The target is a FadR family transcriptional regulator from Bacillaceae: MDSPKPNSKVFIEIVNRIREMISHDGLQPGDKIPSERELSERLKAGRSSIREALRALELLGLIETRRGEGTFLKDFRNHHLVELLGTFILKDGQAKGDVLLTKEWLEKESLRTILDTGISMEAIQDSLAAREFRTVDSFLRELIHHSGNLLAGKIWYILSQYGAMVEKAVLMDDEKMEECVGLVNCLLEKQEDEMWEFYYKLKT

The starting binder was a nanobody (VHH): QVQLQESGGGLVQAGGSLRLSCAASGSVSSKNQMGWYRQAPGKQREFVAISTGGLVLTAGSVKGRFTISRDNAKNTVYLQMNSLEPEDTAVYYCNVYKSEQDYWGQGTQVTVSA

Predicted complex (target, then binder):
């Protein structure tokens, strides 16, 4: 009887090849992924291995199959599976605290990056004045997005989903709006010490 | 309900100044956002300046030239517009945000001639 094979290396390799194909072909969320058969031919891999890789990607919510139309790339932000996994990860009180602290670290470093680089704030000013942010986190999300570090934004988003299981969303009331205006003005004027004061008021 | 009445618009030569006023009737606190937007012909309405809680936010295109101020005793917001340029020509609207609703004035025309 054969012992367990190192199947995980083959599986991971196929997933990596699919990622490379997505990048090479310039595929965006909503775009069609080649069929199972086409991928098997392109990647020179067995169809059963391709099928398992696609099934795993679909389970994770990274692709979806639409009946009669094919398989499509999904926007990562719409993955409810991330929230479900949080119920298993957040059983420990230490883990809950670590999530919130790490979320805060990413917010602070994103703000520091904006201070250092002087990124345009025009779109954020417009949205803020128009009251388009319903929660404090939605405002912070836009700030982090404009800091230019895409990975930090994705990690922050995952942490915010877990944080929503721990704490209620902070709504954008008049007081929080004042703190957001203060924060944006400090970023524009490069007033770091005052910026932190507004940031901490926003978080309480 | 909040009702808004703008005044102070008109025709002015480039480099000139105007002061817009907007009186609010009804219950408006210093914590409620009050401000000014403008809409030039063929363009979307755009943010000019807002005041909330003693802090102000001013659009980059008019920063240093336009100043928003507020008289809470008279329930009135002002827009002092200096160094006016033809590009500032627009209908200027007063806005109040209260109780998750926007209230708008009728608008006052500002025309800046070359």
């Amino acid at each position: 009887m054969d012992s367990p094979k190192p199947n995980s290396k083959v599986f991971i390799e196929i997933v990596n090849r699919i990622r490379e194909m997505i990048s090479h072909d310039g595929l965006q969320p909503g775009d069609k992924i080649p069929s199972e058969r086409e991928l098997s031919e392109r990647l020179k891999a067995g169809r059963s291995s391709i099928r398992e890789a696609l099934r795993a990607l679909e389970l994770l919510g990274l692709i979806e199959t639409r009946r009669g139309e094919g398989t499509f790339l999904k926007d990562f932000r719409n993955h409810h599976l991330v929230e479900l996994l949080g119920t298993f990860i957040l059983k420990d009180g230490q883990a809950k605290g670590d999530v919130l602290l790490t979320k805060e670290w990413l917010e602070k470093e994103s703000l520091r990056t904006i201070l250092d680089t002087g990124i345009s704030m025009e779109a954020i000013q417009d949205s803020l004045a128009a009251r388009e942010f319903r929660t404090v986190d939605s405002f912070l999300r836009e700030l982090i997005h404009h800091s230019g570090n895409l990975l930090a934004g994705k990690i922050w988003y995952i942490l915010s989903q877990y944080g929503a299981m721990v704490e209620k969303a902070v709504l954008m009331d008049d007081e929080k709006m004042e703190e957001c205006v203060g924060l944006v003005n400090c970023l524009l004027e490069k007033q770091e010490d005052e910026m932190w004061e507004f940031y901490y008021k926003l978080k309480t | 309900q909040v009702q808004l009445q703008e005044s102070g618009g008109g025709l002015v030569q480039a480099g000139g100044s105007l002061r817009l006023s907007c009186a609010a009737s009804g219950s408006v606190s210093s914590k409620n956002q009050m401000g000014w937007y403008r809409q030039a012909p063929g363009k979307q309405r755009e943010f000019v300046a807002i005041s909330t809680g003693g802090l102000v936010l001013t659009a980059g295109s008019v920063k240093g030239r336009f100043t928003i101020s507020r008289d809470n005793a008279k329930n009135t917001v002002y827009l002092q517009m200096n160094s006016l340029e033809p590009e500032d020509t627009a209908v200027y609207y007063c806005n109040v945000y209260k109780s998750e609703q926007d209230y708008w004035g009728q608008g006052t025309q500002v025309t800046v001639s070359a």

The site was mostly helical, spanning target Gln125 to Arg134 and Asp174 to Glu189, plus Phe198. The nanobody's CDR2 loop lay against Gln125, Ala129, Glu178, Val181, Asn185 and Phe198, with CDR1, CDR3 and the framework adding contacts. Numbering runs sequentially along each chain, not by an antibody scheme. Every structure and binding effect described here was predicted by computation, not measured.

## Mutant 1: Leu57

Mutating binder leucine 57 to serine, in CDR2, was predicted to be severely damaging. Leucine had rested against target Gln125, whereas the serine mutant could not be placed reliably. Loss of nonpolar bulk is a plausible cause. The starting design remained the running best.

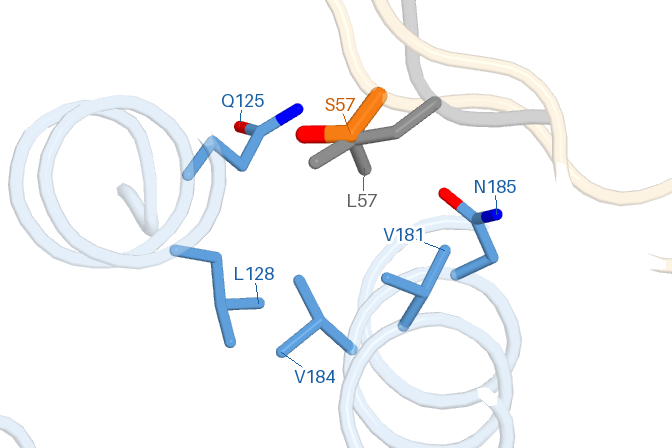
Leucine 57 (gray) to serine (orange), with target Gln125, Leu128, Val181, Val184 and Asn185 in blue. Throughout, dashed lines are the polar contacts of just the one model drawn; a bond that most other predictions lack is treated as absent in the text.

## Mutant 2: Thr52

Changing CDR2 threonine 52 to arginine scored far below the starting design. Threonine had touched target Val181, and arginine yielded no trustworthy complex. A long, charged side chain probably fitted poorly against this nonpolar spot.

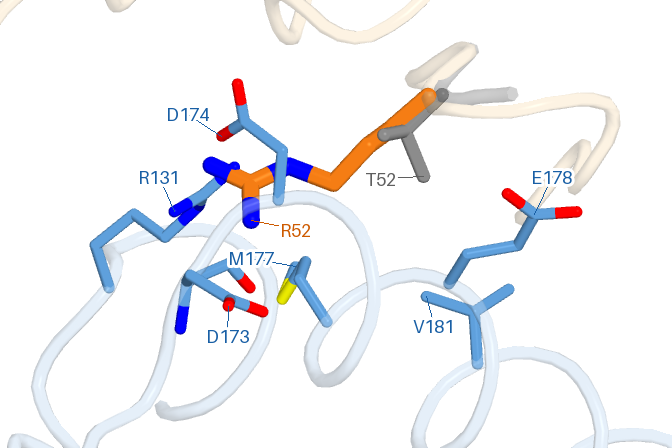
Threonine 52 to arginine, overlaid on the earlier pose, with target Arg131, Asp174, Met177, Glu178 and Val181.

## Mutant 3: Thr58

The mutation of CDR2 threonine 58 to tyrosine was predicted to be tolerated, without displacing the running best. Both residues hydrogen-bonded to target Gln125 through their own backbone, which may be why a much larger side chain made little difference.

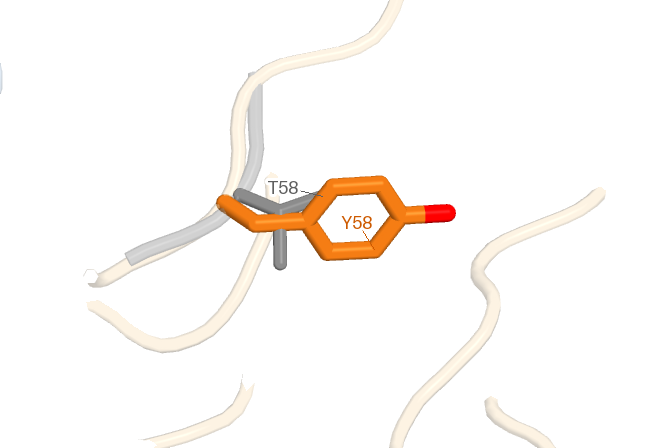
Threonine 58 to tyrosine, with no target residue near enough to show.

## Mutant 4: Thr58

For threonine 58 to valine, the predicted effect was positive, and this mutant became the running best. Valine kept threonine's branched shape, with a methyl in place of the hydroxyl. The backbone hydrogen bond to target Gln125 was unchanged, so the contacts did not explain the gain.

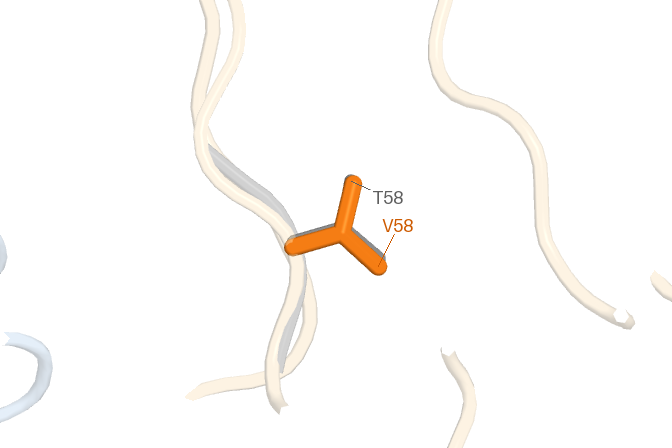
Threonine 58 to valine, with no target residue within drawing range.

## Mutant 5: Glu100

In CDR3, glutamate 100 to arginine was predicted to be harmful and was dropped. A salt bridge with target Arg134 gave way to neighboring positive charges, which presumably repelled each other. Elsewhere, binder Gln33 and Ile50 lost contact with target Ala129, and binder Leu55 with Glu178. New packing by binder Tyr37, Thr52 and Leu57 apparently did not compensate.

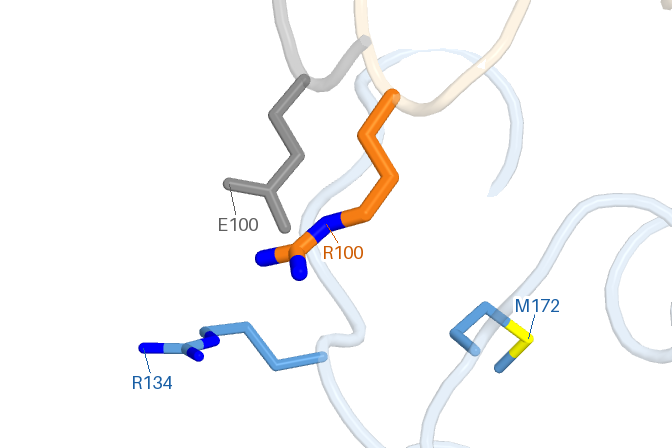
Glutamate 100 to arginine, with target Arg134 and Met172.

## Mutant 6: Leu57

Leucine 57 to serine, now alongside Val58, scored far below the running best. With the leucine that had met target Gln125 gone, there was again no dependable model of the complex, suggesting that a small polar residue could not fill this position.

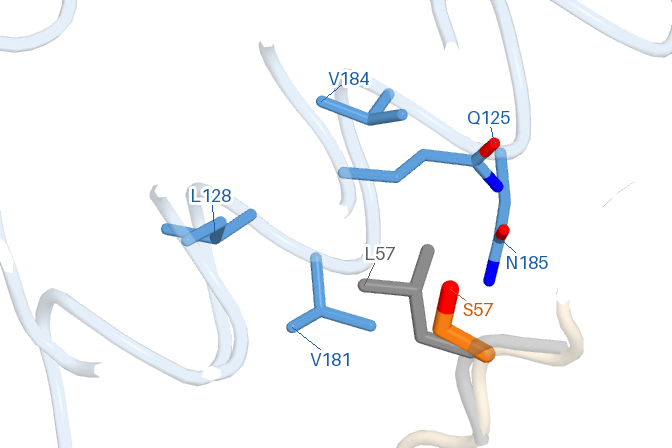
Leucine 57 to serine, overlaid on the earlier pose, with target Gln125, Leu128, Val181, Val184 and Asn185.

## Mutant 7: Gly53

The predicted effect of glycine 53 to arginine, in CDR2, was strongly negative. Glycine had only grazed target Glu178. Although arginine could in principle pair with that acid, no convincing binding arrangement emerged. The loop may have needed glycine's small size or backbone freedom.

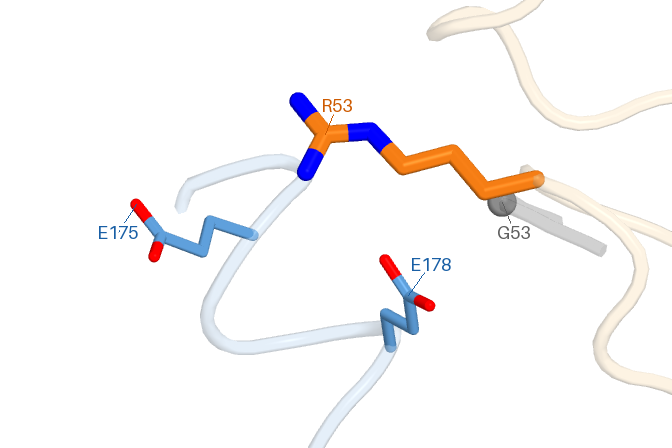
Glycine 53 to arginine, overlaid on the earlier pose, with target Glu175 and Glu178.

## Mutant 8: Leu57

Mutating leucine 57 to methionine was predicted to be advantageous, and Met57 joined Val58 in the running best. Where leucine had packed against target Gln125, methionine also reached Leu128, Ala129 and Val181. Its longer, flexible side chain seemed to cover a hydrophobic patch that leucine reached less well and serine would leave bare.

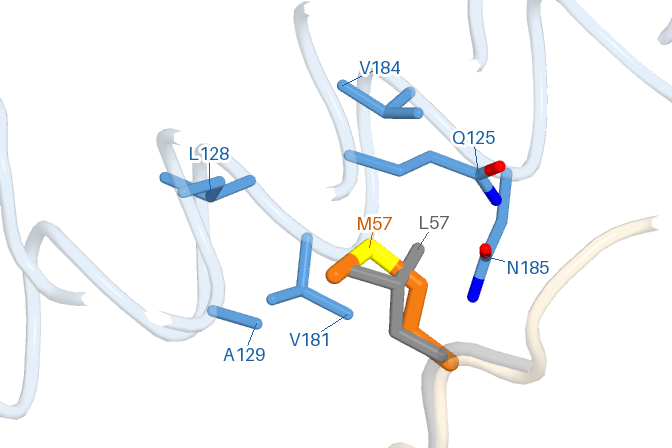
Leucine 57 to methionine, with target Gln125, Leu128, Ala129 and Val181.

## Mutant 9: Gln33

In CDR1, glutamine 33 to valine scored below the running best. Glutamine had hydrogen-bonded to target Arg131 and the backbone of Ala129. Valine, lacking a polar group, merely leaned on Arg131, and the missing bonds probably mattered. Binder Ile50 and Met57 also lost their packing against Ala129, though binder Tyr37 gained some.

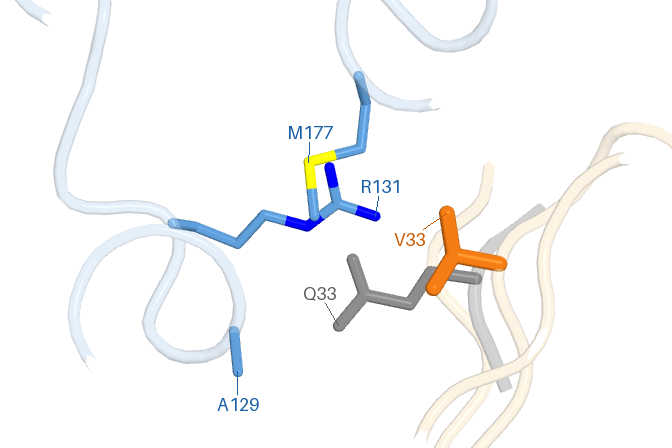
Glutamine 33 to valine, with target Ala129, Arg131 and Met177.

## Mutant 10: Leu55

Changing CDR2 leucine 55 to tyrosine was predicted to be damaging, so leucine stayed. It had lain against target Glu178 and Phe198, whereas tyrosine met Gly182, Asn185 and Phe198, and the nanobody shifted. Binder Asn95 gained a hydrogen bond to target Arg131, but binder Gln33 and Tyr37 lost theirs to the target backbone at Ala129 and Ala130, respectively. The rigid ring may have been too bulky for the original fit.

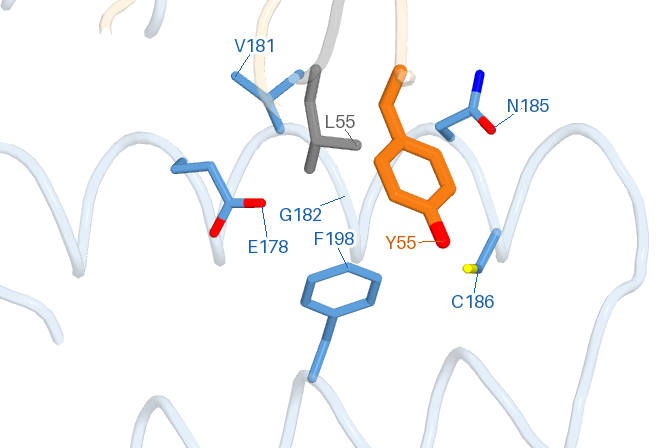
Leucine 55 to tyrosine, with target Glu178, Val181, Gly182, Asn185 and Phe198.

## Mutant 11: Thr52

Threonine 52 to isoleucine scored above the running best and was carried forward with Met57 and Val58. Isoleucine retained threonine's contact with target Val181 and added Asp174, Met177 and Glu178. Even acidic residues offer carbon atoms to pack against, and modest nonpolar growth seemed to suit this helix face where arginine's length and charge had not.

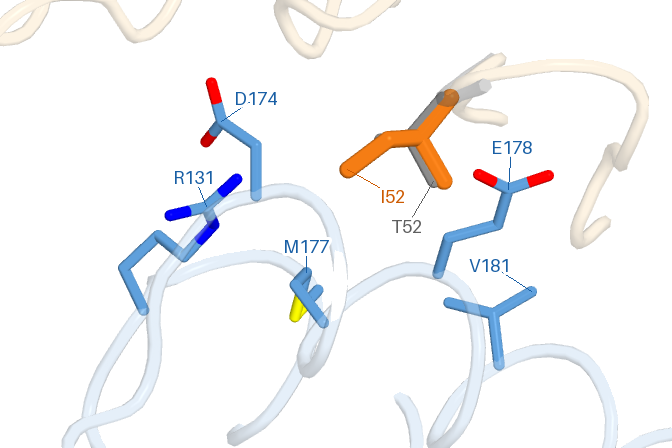
Threonine 52 to isoleucine, with target Asp174, Met177, Glu178 and Val181.

## Mutant 12: Val56

In CDR2, valine 56 to threonine was predicted to be harmless, but brought no gain and was not kept. The similarly shaped threonine preserved the hydrogen bond from the binder backbone to target Asn185. Binder Met57 lost touch with target Val181 at no evident cost.

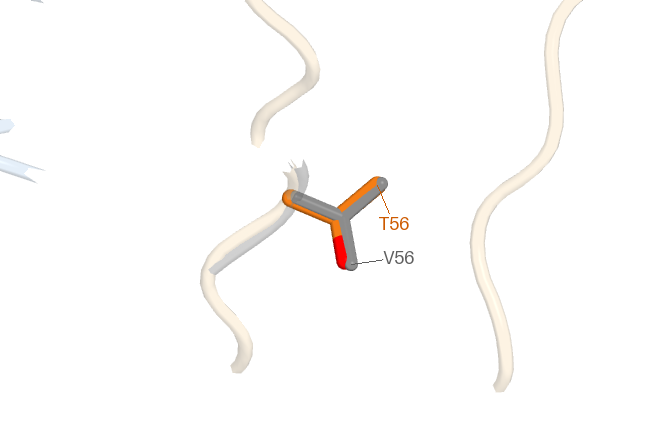
Valine 56 to threonine, with no target residue close enough to draw.

## Mutant 13: Leu55

Leucine 55 to glutamine scored about level with the running best, which stood. Glutamine kept leucine's contacts with target Glu178, Val181 and Phe198, touched Gly182 and hydrogen-bonded to Asn185. It was probably easier to accommodate than tyrosine's ring, while the cost of removing water from its amide may have offset the new bond.

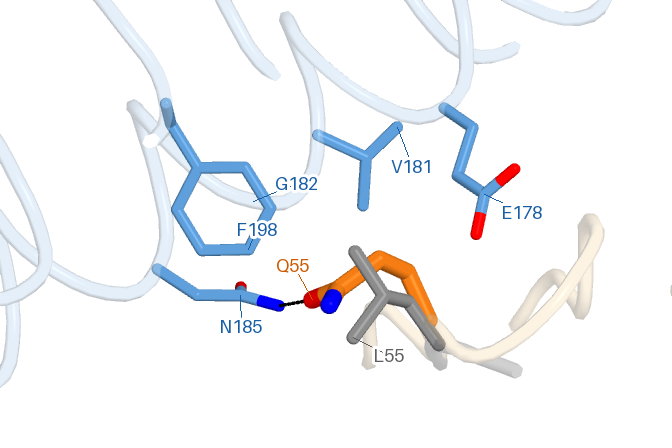
Leucine 55 to glutamine, with target Glu178, Val181, Gly182, Asn185 and Phe198.

## Mutant 14: Val28

The predicted effect of valine 28 to isoleucine, in CDR1, was neutral, and valine was retained. Neither residue touched the target consistently, so the extra carbon presumably had nothing to engage.

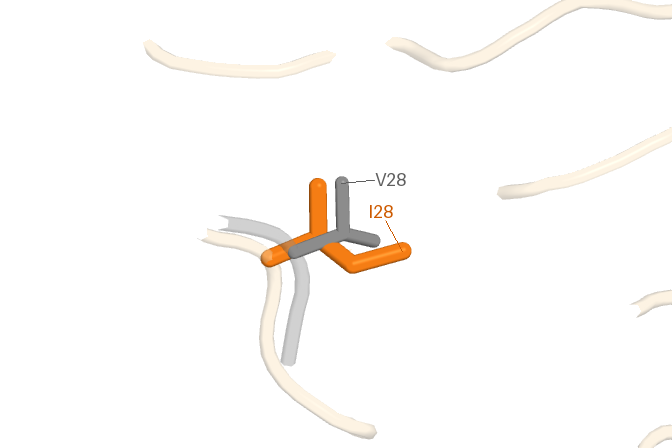
Valine 28 to isoleucine, with no target residue near enough to show.

## Mutant 15: Gln101

Mutating CDR3 glutamine 101 to glutamate was predicted to be tolerated, leaving the running best unchanged. Unlike its binder neighbor Glu100, this position made no lasting target contact in either form, and the added charge appeared to find no partner.

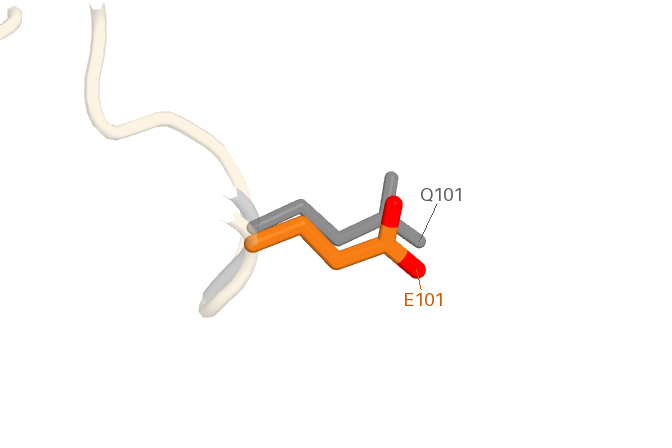
Glutamine 101 to glutamate, with no target residue within drawing range.

## Mutant 16: Gly54

Glycine 54 to tyrosine, in CDR2, scored much the same as the running best and was not adopted. The backbone hydrogen bond to target Glu178 survived, and tyrosine also packed against that residue. There seemed to be room for a ring here, but little benefit from it.

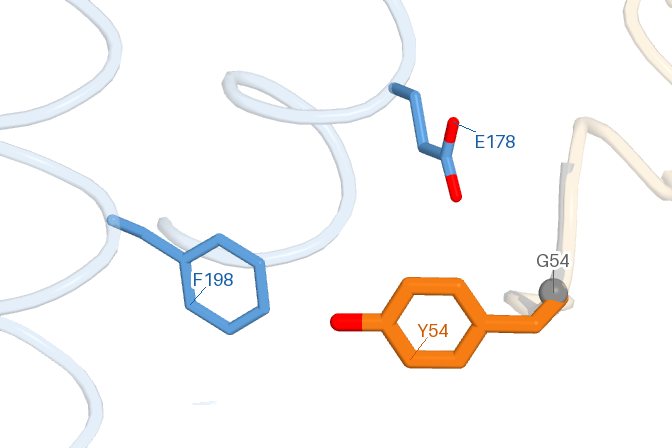
Glycine 54 to tyrosine, with target Glu178 and Phe198.

## The overall best design

Mutant 11 was the overall best and scored far above the start, with a confidently predicted interface. It combined threonine 52 to isoleucine, leucine 57 to methionine and threonine 58 to valine.

Its sequence was: QVQLQESGGGLVQAGGSLRLSCAASGSVSSKNQMGWYRQAPGKQREFVAISIGGLVMVAGSVKGRFTISRDNAKNTVYLQMNSLEPEDTAVYYCNVYKSEQDYWGQGTQVTVSA

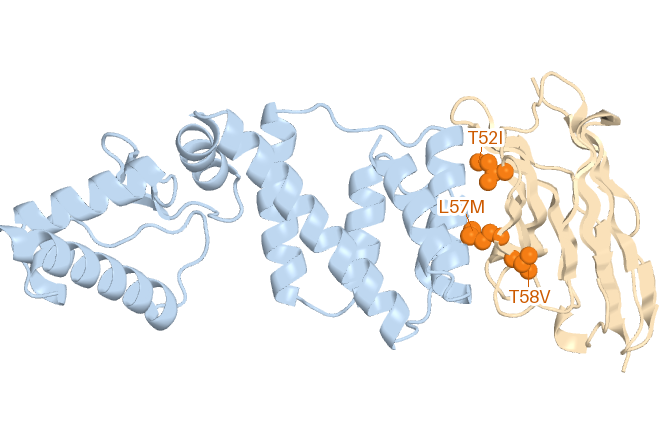
The final complex, with the target pale blue, the binder pale orange and the mutated side chains as orange spheres.

## What this target wants from a binder

The predictions favored nonpolar CDR2 side chains around target Val181: a branched isoleucine at binder position 52, and a long, flexible methionine at 57 reaching Leu128 and Ala129. Binder position 55 accepted medium-sized leucine or glutamine against target Phe198, and valine was preferred at 58 for reasons the contacts left open. Positions 54 and 56 bonded through their backbones and tolerated the substitutions tried.

Around this core, the predictions favored keeping polar partners: binder Gln33 for target Arg131 and the Ala129 backbone, and an acid at binder position 100 near Arg134. Binder Asn32, Tyr37, Phe47, Ile50, Lys63 and Tyr97 also formed part of the modelled interface but were never varied.

The predictions weighed most heavily against serine at binder position 57 and arginine at 52 or 53. They also disfavored a bulky ring at 55, loss of side-chain hydrogen bonding at 33 and a positive charge at 100.